An antibody Fv against a Burkholderia cepacia lytic transglycosylase

The target was this lytic transglycosylase sequence from Burkholderia cepacia: MMGGEPPVVPPNFPVLACVVQAAHQNDIPLALLLAIGKQEGGRVGMRKPNTDGSTDNGPMQINNRAWGARLSTYGITMDMVADDPCVNVHTAAFILRTEINSAGGNVWFGVGHYHSRTPWRANQYMQLVWKRYQPIVEELERLGYRD

The starting binder was this antibody Fv: VH: QVQLVQSGAEVKKPGSSVKVSCKASGGIFALAAISWVRQAPGQGLEWMGWINHIIVKENYAQKFQGRVIITADESSNTAYMELNSLKSEDTAVYYCAKLVVHSSNGSGTGSTLSLDIWGQGTMVTVSS VL: DIVLTQTPLSLPVSLGDQASISCRSSQSVLHSNGNTSLHWYLQKPGQSPKLLIYKVSNRHSGVPDRFSGSGSGTDFTLKISRVEAEDLGVYFCSQTDDKFVTTFGAGTKLELK

Predicted starting complex, target first:
């Protein structure tokens, strides 16, 4: 039996069904996508300003300067990203897969690059996500979910 | 540059179905945000629906709910529109078009969607 | 759904004339993000529609400066300062709402007298 009681997600975060679908569609472990979400700490509608005038948008904190131009060719607006929780997590999973592929398939380099291309920042970020990832894997296994 | 090439003209009987294809060239992600628009002979443009497979969103015009299915196949870079229960009034040219965000602020952030790139159109004739 | 009403439906002109086409929406086309998603397309005979003006007044790449768009609220206008032969065809206004539903005006045929 695959699943029991679902993991609790915070308010103003994508519903679990969307997170599961986004992870599956982009071949990302569910626990990893959840761990990134926890590390980012964003919420639906959030447009967190940065010093360079850009914003980090929605639950997964997608940056408009880094991604806005590319997402526009895919018919994805930054308002959708900020305000629609399922659009946000699907877009984040797509971004993560793109970064993993750019890293030659190295998942954890992709995770680091989700945050920053600066090596020490990427390394710090991947360690932070790893700390959140491990207990989420254990919780999903206890609840009967399989990645 | 992205180009959209559609399947050829079809003649159909009332009550049957048609499945029109729209093959994108110039990149694997060209299929994100494909809209379908039709034009009956001598008439205006009628939006049918839209799909964006990256964000797993679709929406259909109310008139076509239950009769139209819009899909995408990434392995062939091809989008499809299937219209069921055809009637003579469905005789039209069917277009696929790419919905693109246009930004006026220069940062690449989008605020509006427009139909930027259009296929050549596919004539579907429904006659007894 | 938002209804777009274009006037006139047929606009006979001589080359060199000014032309003005109106598009009126049944309700505001102002998105919740503050932007107005009102666009203009030209369909030349035997061709697919092509994007001409996006977001009320922005010319798409390659569109000559004799084309201009204006308007606000529910009333929008496309103007051609000096009509040329390649401008003949049918002009459509459109809007896309915040649920990505697109509607079109009925079209205005720009044709020679």

Heavy-chain residues carry the prefix H:, light-chain residues carry L:, and target residues have no prefix. Numbering runs sequentially along each chain and follows no antibody scheme. Every structure and every change in binding was predicted computationally, and none was confirmed by measurement.

The site centred on the target loop G75 to T77 and the helices around it. At the start, CDR-H1 and CDR-H2 covered a largely hydrophobic surface formed by Y74, I76, V87, H90 and F94, with polar contacts to Q25 and D84. CDR-H3 lay along S72 to T77, and the light chain reached D79 and M80. Each variant was made from the best design so far, which we will call the baseline, and compared with it.

Variant 1. We begin with H:V56R+H:G108Y. In CDR-H2, H:V56 rested against H90, while H:G108 in CDR-H3 had no steady contact with the target. Predicted binding under this pair was improved, and the variant became the baseline. The arginine kept the H90 contact and extended to Q25, lying against it and forming a hydrogen bond. The tyrosine covered G68 and A69, small residues that leave a helix surface open to a flat ring. Either addition could have helped, and since they arrived together we cannot divide the credit.

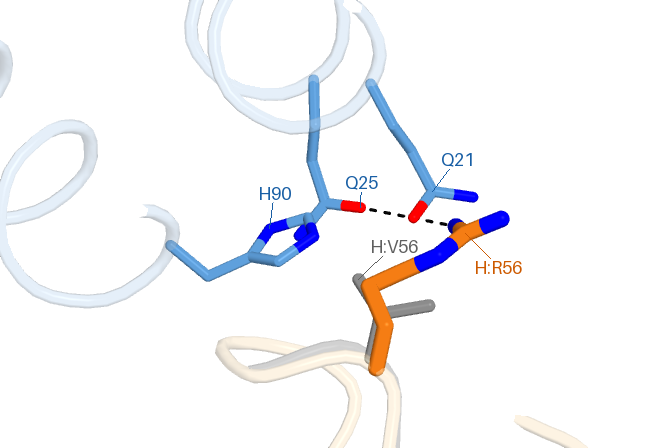
H:V56R beside Q21, Q25 and H90, with the old side chain in gray, the new one in orange and target residues in blue. In every panel, a dashed line is a polar contact in that particular model; a bond that most other predictions lack is treated as absent in the text.

Variant 2. Next came H:K57L in CDR-H2, where the lysine formed a salt bridge with D84 and leaned on V87. Relative to the baseline, the leucine made an equivalent predicted binder, so it was not adopted. It gave up the salt bridge and nestled against C86, V87 and H90. Its neighbours shifted too: H:I55 gained a backbone hydrogen bond to H90, while H:H53 lost its own to Q25. Nonpolar contact apparently made up for the ion pair.

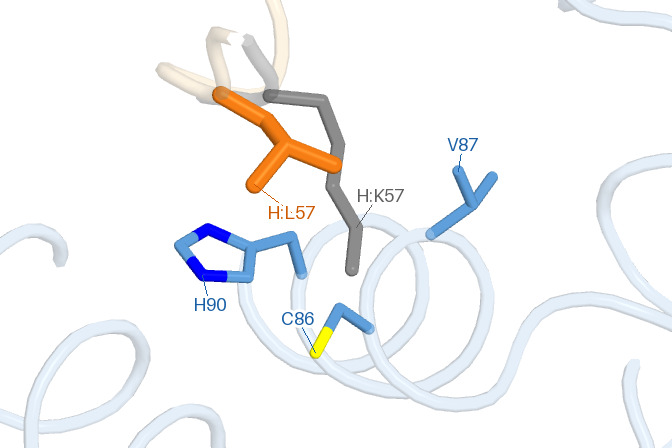
H:K57L with C86, V87 and H90, the old binder laid onto the new pose.

Variant 3. H:K57R+L:F100M changed that same lysine, along with the CDR-L3 phenylalanine that sat against M80. No effect on affinity was expected from the calculation, and the baseline stood. Arginine kept the D84 salt bridge but left V87, methionine still met M80, and H:I55 picked up contact with H90. Each replacement retained the main chemistry of its predecessor, positive charge or hydrophobic bulk, which probably explains the tie.

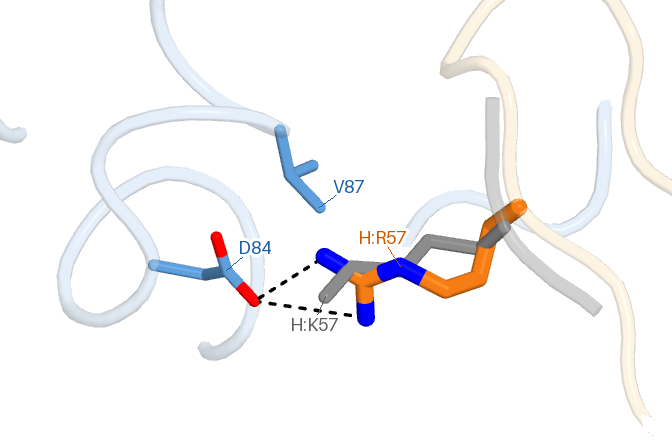
H:K57R shown with D84 and V87.

Variant 4. H:N52D altered a CDR-H2 asparagine that hydrogen-bonded to the backbone of Y74. Following this substitution, the binder was predicted to bind far less tightly, and it was set aside. The complex could not be modelled reliably, so we have no new contacts to inspect. Aspartate has nearly the shape of asparagine, but it is charged and cannot donate a hydrogen bond from its side chain. If the amide was donating to a backbone carbonyl, the change would have put a negative charge against an unsatisfied oxygen.

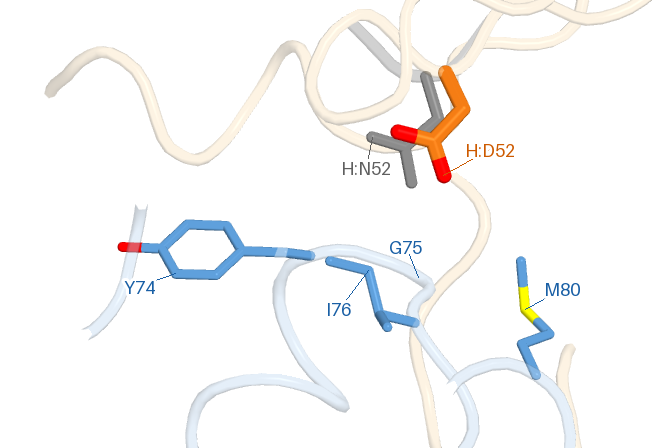
H:N52D laid onto the baseline pose, near Y74, G75, I76 and M80.

Variant 5. With H:S107F we return to CDR-H3, where the serine's backbone hydrogen-bonded to N64. Here the substitution raised predicted binding, and it was carried into the baseline. The backbone bond survived, and the ring settled against G53, S54 and R65. Glycine and serine leave room for a large partner, and the long arginine side chain offers a surface for a ring to lie on. This was a single change, so the gain belongs to it, most likely through the extra surface covered.

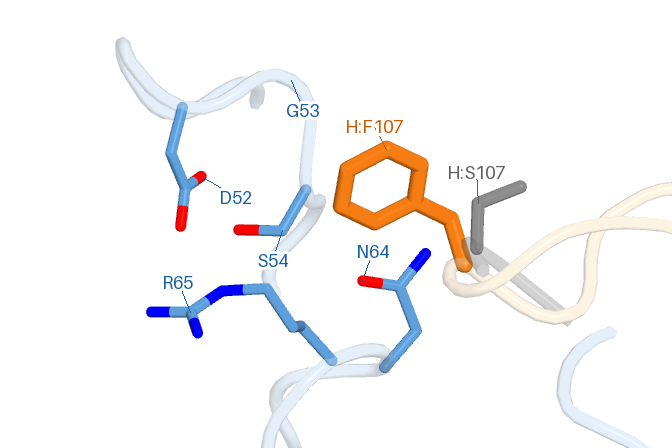
H:S107F among D52, G53, S54, N64 and R65.

Variant 6. The substitutions were H:F29Y+H:H53R+H:K57L. In this baseline, H:F29 of CDR-H1 no longer touched the target steadily, H:H53 made a backbone hydrogen bond to Q25, and H:K57 still met D84 and V87. Carrying all three, the Fv was probably a stronger binder according to the model, and it became the baseline. The tyrosine lay against Y74 and F94, the arginine kept the backbone bond, and the leucine touched V87. Nearby, H:N52 added a hydrogen bond to the G75 backbone and H:I55 reached H90. Restored aromatic contact is a plausible contributor, especially as H:K57L alone had been neutral, but this variant did not isolate it.

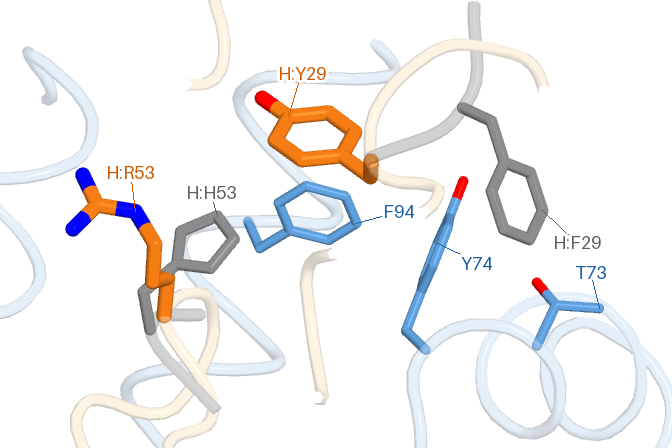
H:F29Y and H:H53R, shown with T73, Y74 and F94.

Variant 7. H:L99I+L:H31R+L:K99T involved both chains. H:L99 in CDR-H3 only grazed T73 and G75, and neither L:H31 in CDR-L1 nor L:K99 in CDR-L3 engaged the target steadily. Predicted binding under these substitutions was preserved, and the baseline was unchanged. The isoleucine skimmed S72 through G75, the new light-chain residues made no lasting contact, and H:S111 came against T77. These positions seemed too peripheral for the changes to matter.

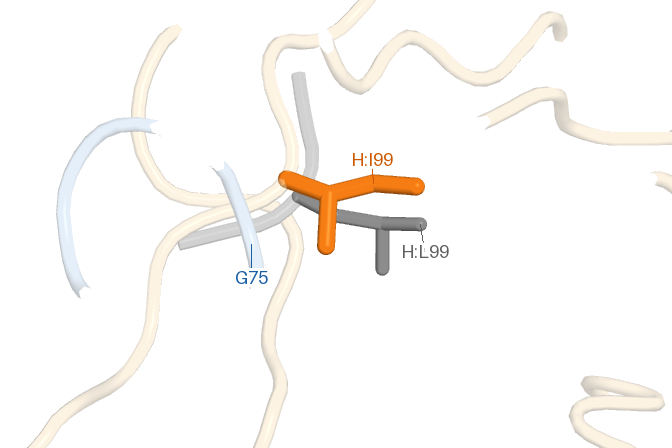
H:L99I next to G75.

Variant 8. Now consider H:A33V+H:I54D+H:V101P. H:A33 in CDR-H1 brushed Y74 and G75. H:I54 in CDR-H2 sat against Y74, I76 and F94, with its backbone bonded to Q25. H:V101 in CDR-H3 lay along S72, G75, I76 and T77 and shared a backbone-to-backbone hydrogen bond with S72. Relative to the baseline, this combination made a much poorer predicted binder and was dropped. No trustworthy pose emerged, but each change was suspect. Aspartate would bring charge into a hydrophobic patch, proline lacks a backbone NH and restricts the loop, and valine might crowd the space beside Y74.

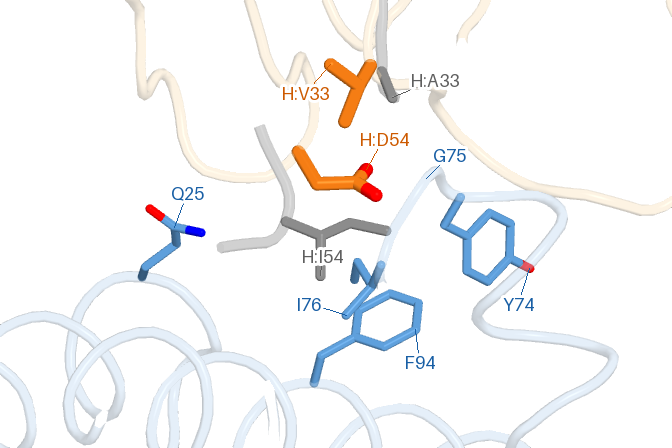
H:I54D and H:A33V laid onto the baseline pose, with Q25, Y74, G75, I76 and F94.

Variant 9. L:H31R+L:K99T repeated the light-chain pair on its own, at positions lacking steady target contact. The computed effect on affinity was negligible, and the baseline stayed. Neither new side chain found a partner. Together with variant 7, this suggested that H:L99I had also been close to neutral.

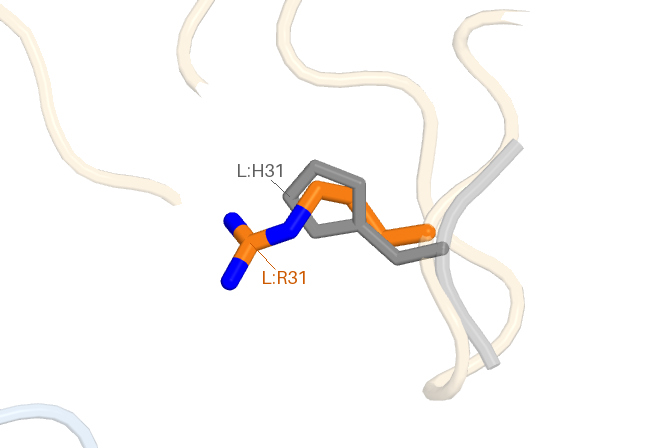
L:H31R, with no target residue close enough to be drawn.

Variant 10. H:Y29K+H:L99I+H:Y108A replaced the tyrosine against Y74 and F94, the leucine grazing T73 and G75, and the tyrosine over G68, A69 and S72. Following these changes, the binder was expected to bind about as tightly as the baseline, which was retained. Lysine still touched Y74, isoleucine skimmed G75, and alanine kept only G68. The hydrogen bonds from H:R56 to Q25 and H:N52 to G75 disappeared, while H:I55 gained a backbone bond to H90 and contact with T91. The contacts do not readily explain the tie, but it cautions us against calling either tyrosine essential.

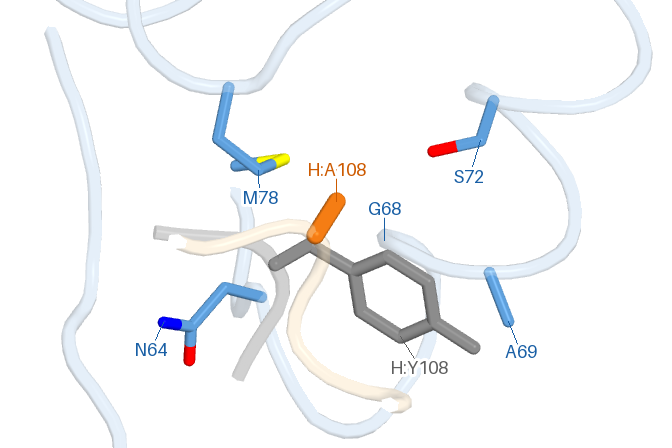
H:Y108A with N64, G68, A69, S72 and M78.

Variant 11. L:N33S shortened the CDR-L1 asparagine that hydrogen-bonded to D79. Here the substitution kept predicted binding steady and was not taken forward. Serine still touched D79, though without the hydrogen bond. That bond was probably worth little, as is common where water can take a partner's place.

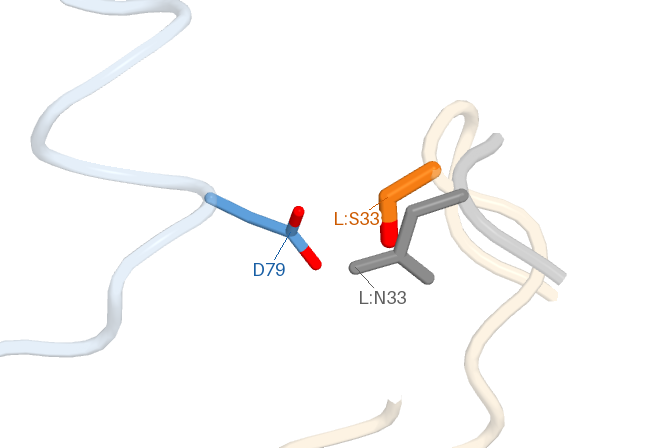
L:N33S beside D79.

Variant 12. We come to H:A32V+H:I55L+H:R56G. H:A32 in CDR-H1 touched Y74, H:I55 fitted against I76, V87 and H90, and H:R56 spanned Q25 and H90, hydrogen-bonding to the former. Carrying these substitutions, the Fv was modelled as a weaker binder, so the baseline remained. Valine kept the Y74 contact, and leucine met I76 and V87 with a backbone bond to H90. Glycine only brushed Q21, Q25 and H90, and H:N52 lost its bond to G75. Removing the arginine side chain and loosening the loop is a likely cause, although it was not tested separately.

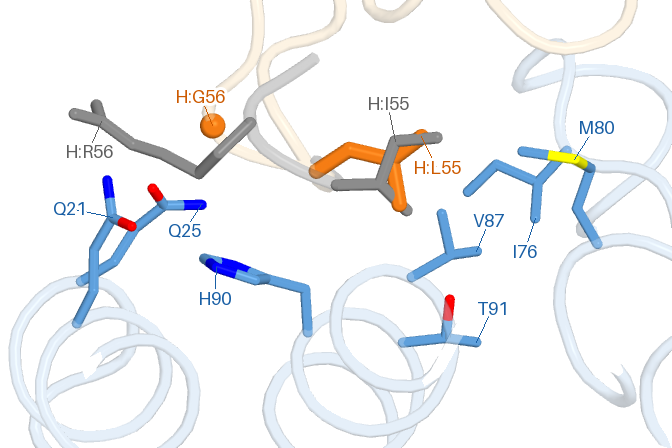
H:I55L and H:R56G with Q21, Q25, I76, M80, V87, H90 and T91.

Variant 13. H:K98S+H:Y108L+H:S111N lay entirely within CDR-H3. H:K98 hydrogen-bonded to the T73 backbone, H:Y108 covered G68, A69 and S72, and H:S111 lightly touched T77 and M78. Predicted binding under this set was severely impaired, and it was discarded. Serine made no steady contact, leucine retained G68 and A69, and asparagine rested on T77. Elsewhere, H:Y29 left F94 and H:N52 lost its G75 bond. Since alanine had been tolerated at H:108 in another combination, suspicion falls on the lost lysine, whose reach and charge suit a backbone carbonyl near a helix end. The other changes cannot be excluded.

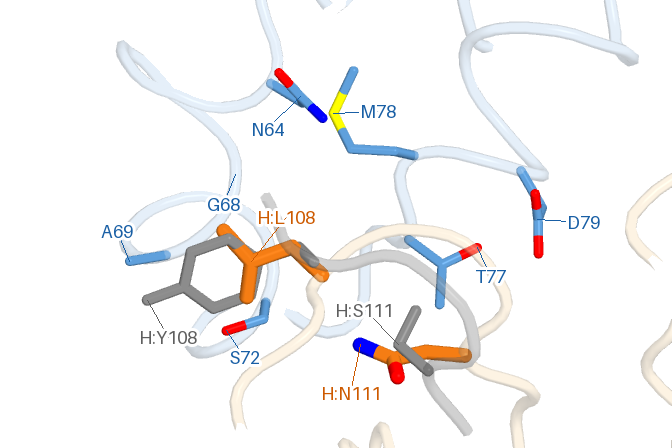
H:Y108L and H:S111N with N64, G68, A69, S72, T77, M78 and D79.

Variant 14. H:I55L was then tried alone, replacing the isoleucine against I76, V87 and H90. Relative to the baseline, it gave an equivalent predicted binder and was not kept. Leucine held I76 and V87 while letting go of H90, so an aliphatic residue of the same size seemed sufficient. This points the loss in variant 12 toward its other substitutions.

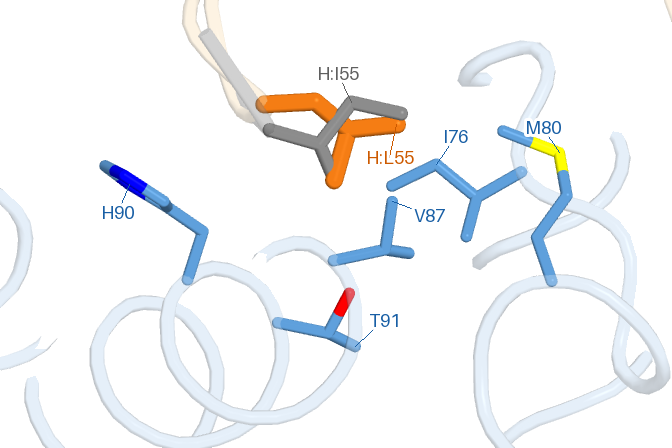
H:I55L among I76, M80, V87, H90 and T91.

Variant 15. H:Y108N changed only the tyrosine over G68, A69 and S72. The predicted effect on affinity was detrimental, and the baseline held. Asparagine hydrogen-bonded to the backbones of G68 and I76 and touched T77 and M78, while H:G106, H:S111 and H:L113 also gained contacts. However, the H:K98 bond to T73 and the H:V101 bond to S72 were lost, and H:Y29 left F94. The amide may have drawn CDR-H3 into a less favorable arrangement. That would fit the tolerance of alanine in variant 10 better than a simple need for the ring.

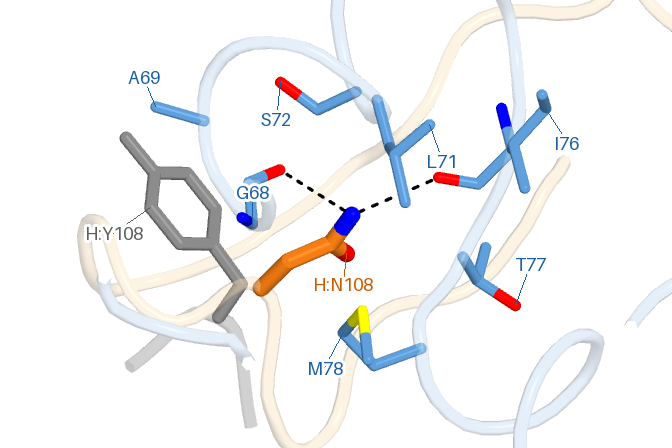
H:Y108N with G68, A69, L71, S72, I76, T77 and M78.

Variant 16. H:I55L+H:G106A+H:S111R combined the change beside I76, V87 and H90 with two in CDR-H3, where H:G106 grazed R65 and H:S111 grazed T77 and M78. Following these substitutions, the binder was predicted to bind less tightly and was passed over. Leucine again met I76 and V87, alanine had no steady contact, arginine lay on T77, and the H:N52 bond to G75 was lost. With H:I55L neutral alone, the cost probably came from CDR-H3. Lost glycine flexibility or arginine bulk could be responsible, but the contacts do not settle it.

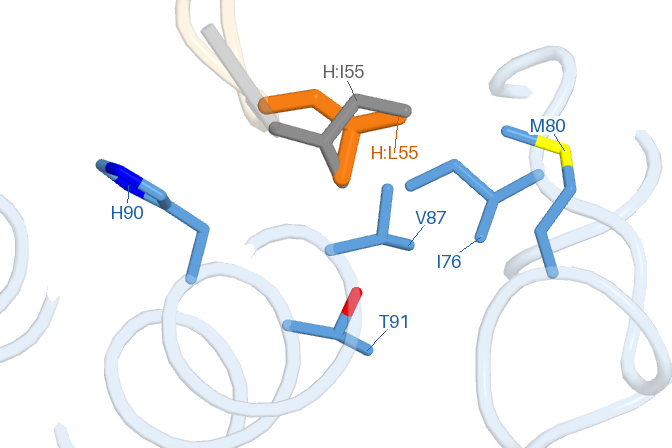
H:I55L shown with I76, M80, V87, H90 and T91.

Variant 17. H:I55F put a ring in place of the isoleucine that fitted against I76, V87 and H90. Here the substitution sharply lowered predicted binding and was rejected. Phenylalanine reached Y74, I76, H90 and F94 but left V87. At the same time, H:I54 lost I76, H:Y29 lost F94, and H:N52 lost its G75 bond. The ring appeared to take space from its neighbours, in a spot that had accommodated both isoleucine and leucine.

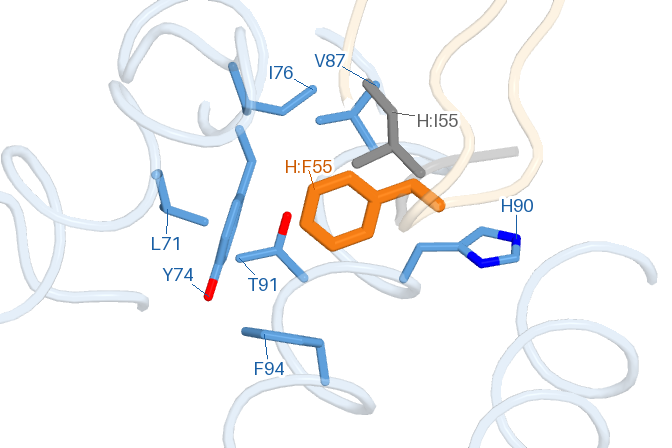
H:I55F among L71, Y74, I76, V87, H90, T91 and F94.

The best design overall was variant 6, carrying H:F29Y+H:H53R+H:V56R+H:K57L+H:S107F+H:G108Y with the light chain unchanged. It was predicted to bind far better than the starting Fv, through a confidently modelled interface.

Its sequence was: VH: QVQLVQSGAEVKKPGSSVKVSCKASGGIYALAAISWVRQAPGQGLEWMGWINRIIRLENYAQKFQGRVIITADESSNTAYMELNSLKSEDTAVYYCAKLVVHSSNGFYTGSTLSLDIWGQGTMVTVSS VL: DIVLTQTPLSLPVSLGDQASISCRSSQSVLHSNGNTSLHWYLQKPGQSPKLLIYKVSNRHSGVPDRFSGSGSGTDFTLKISRVEAEDLGVYFCSQTDDKFVTTFGAGTKLELK

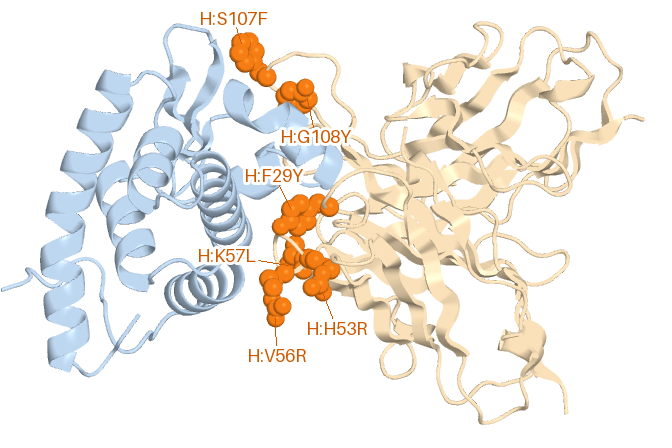
The whole final complex, with the target in pale blue, the binder in pale orange and the side chains that differ from the start as orange spheres.

So what did this target want? The predictions favored a heavy-chain interface with closely fitted aliphatic residues over Y74, I76, V87 and F94: isoleucine at H:54, and isoleucine or leucine at H:55. Around the S72 to G75 backbone, they favored keeping the amide of H:N52, the lysine at H:98 and the backbone bond of H:V101, though only H:N52 was tested alone. The clearest single gain was an aromatic ring at H:107 against G53, S54 and R65. Arginine at H:56 and tyrosines at H:29 and H:108 belonged to improving combinations, although the tyrosines could be replaced together in one variant. H:57 accepted either a positive or an aliphatic side chain, and the light-chain positions tested were permissive.

The predictions argued against aspartate at H:52, phenylalanine at H:55 and asparagine at H:108. On the weaker evidence of combined changes, they also discouraged charge at H:54, proline at H:101, stripping back H:56 or H:98, and enlarging H:106 or H:111. Overall, they favored covering new surface at the edge of the site while preserving the fit and backbone hydrogen bonds at its centre.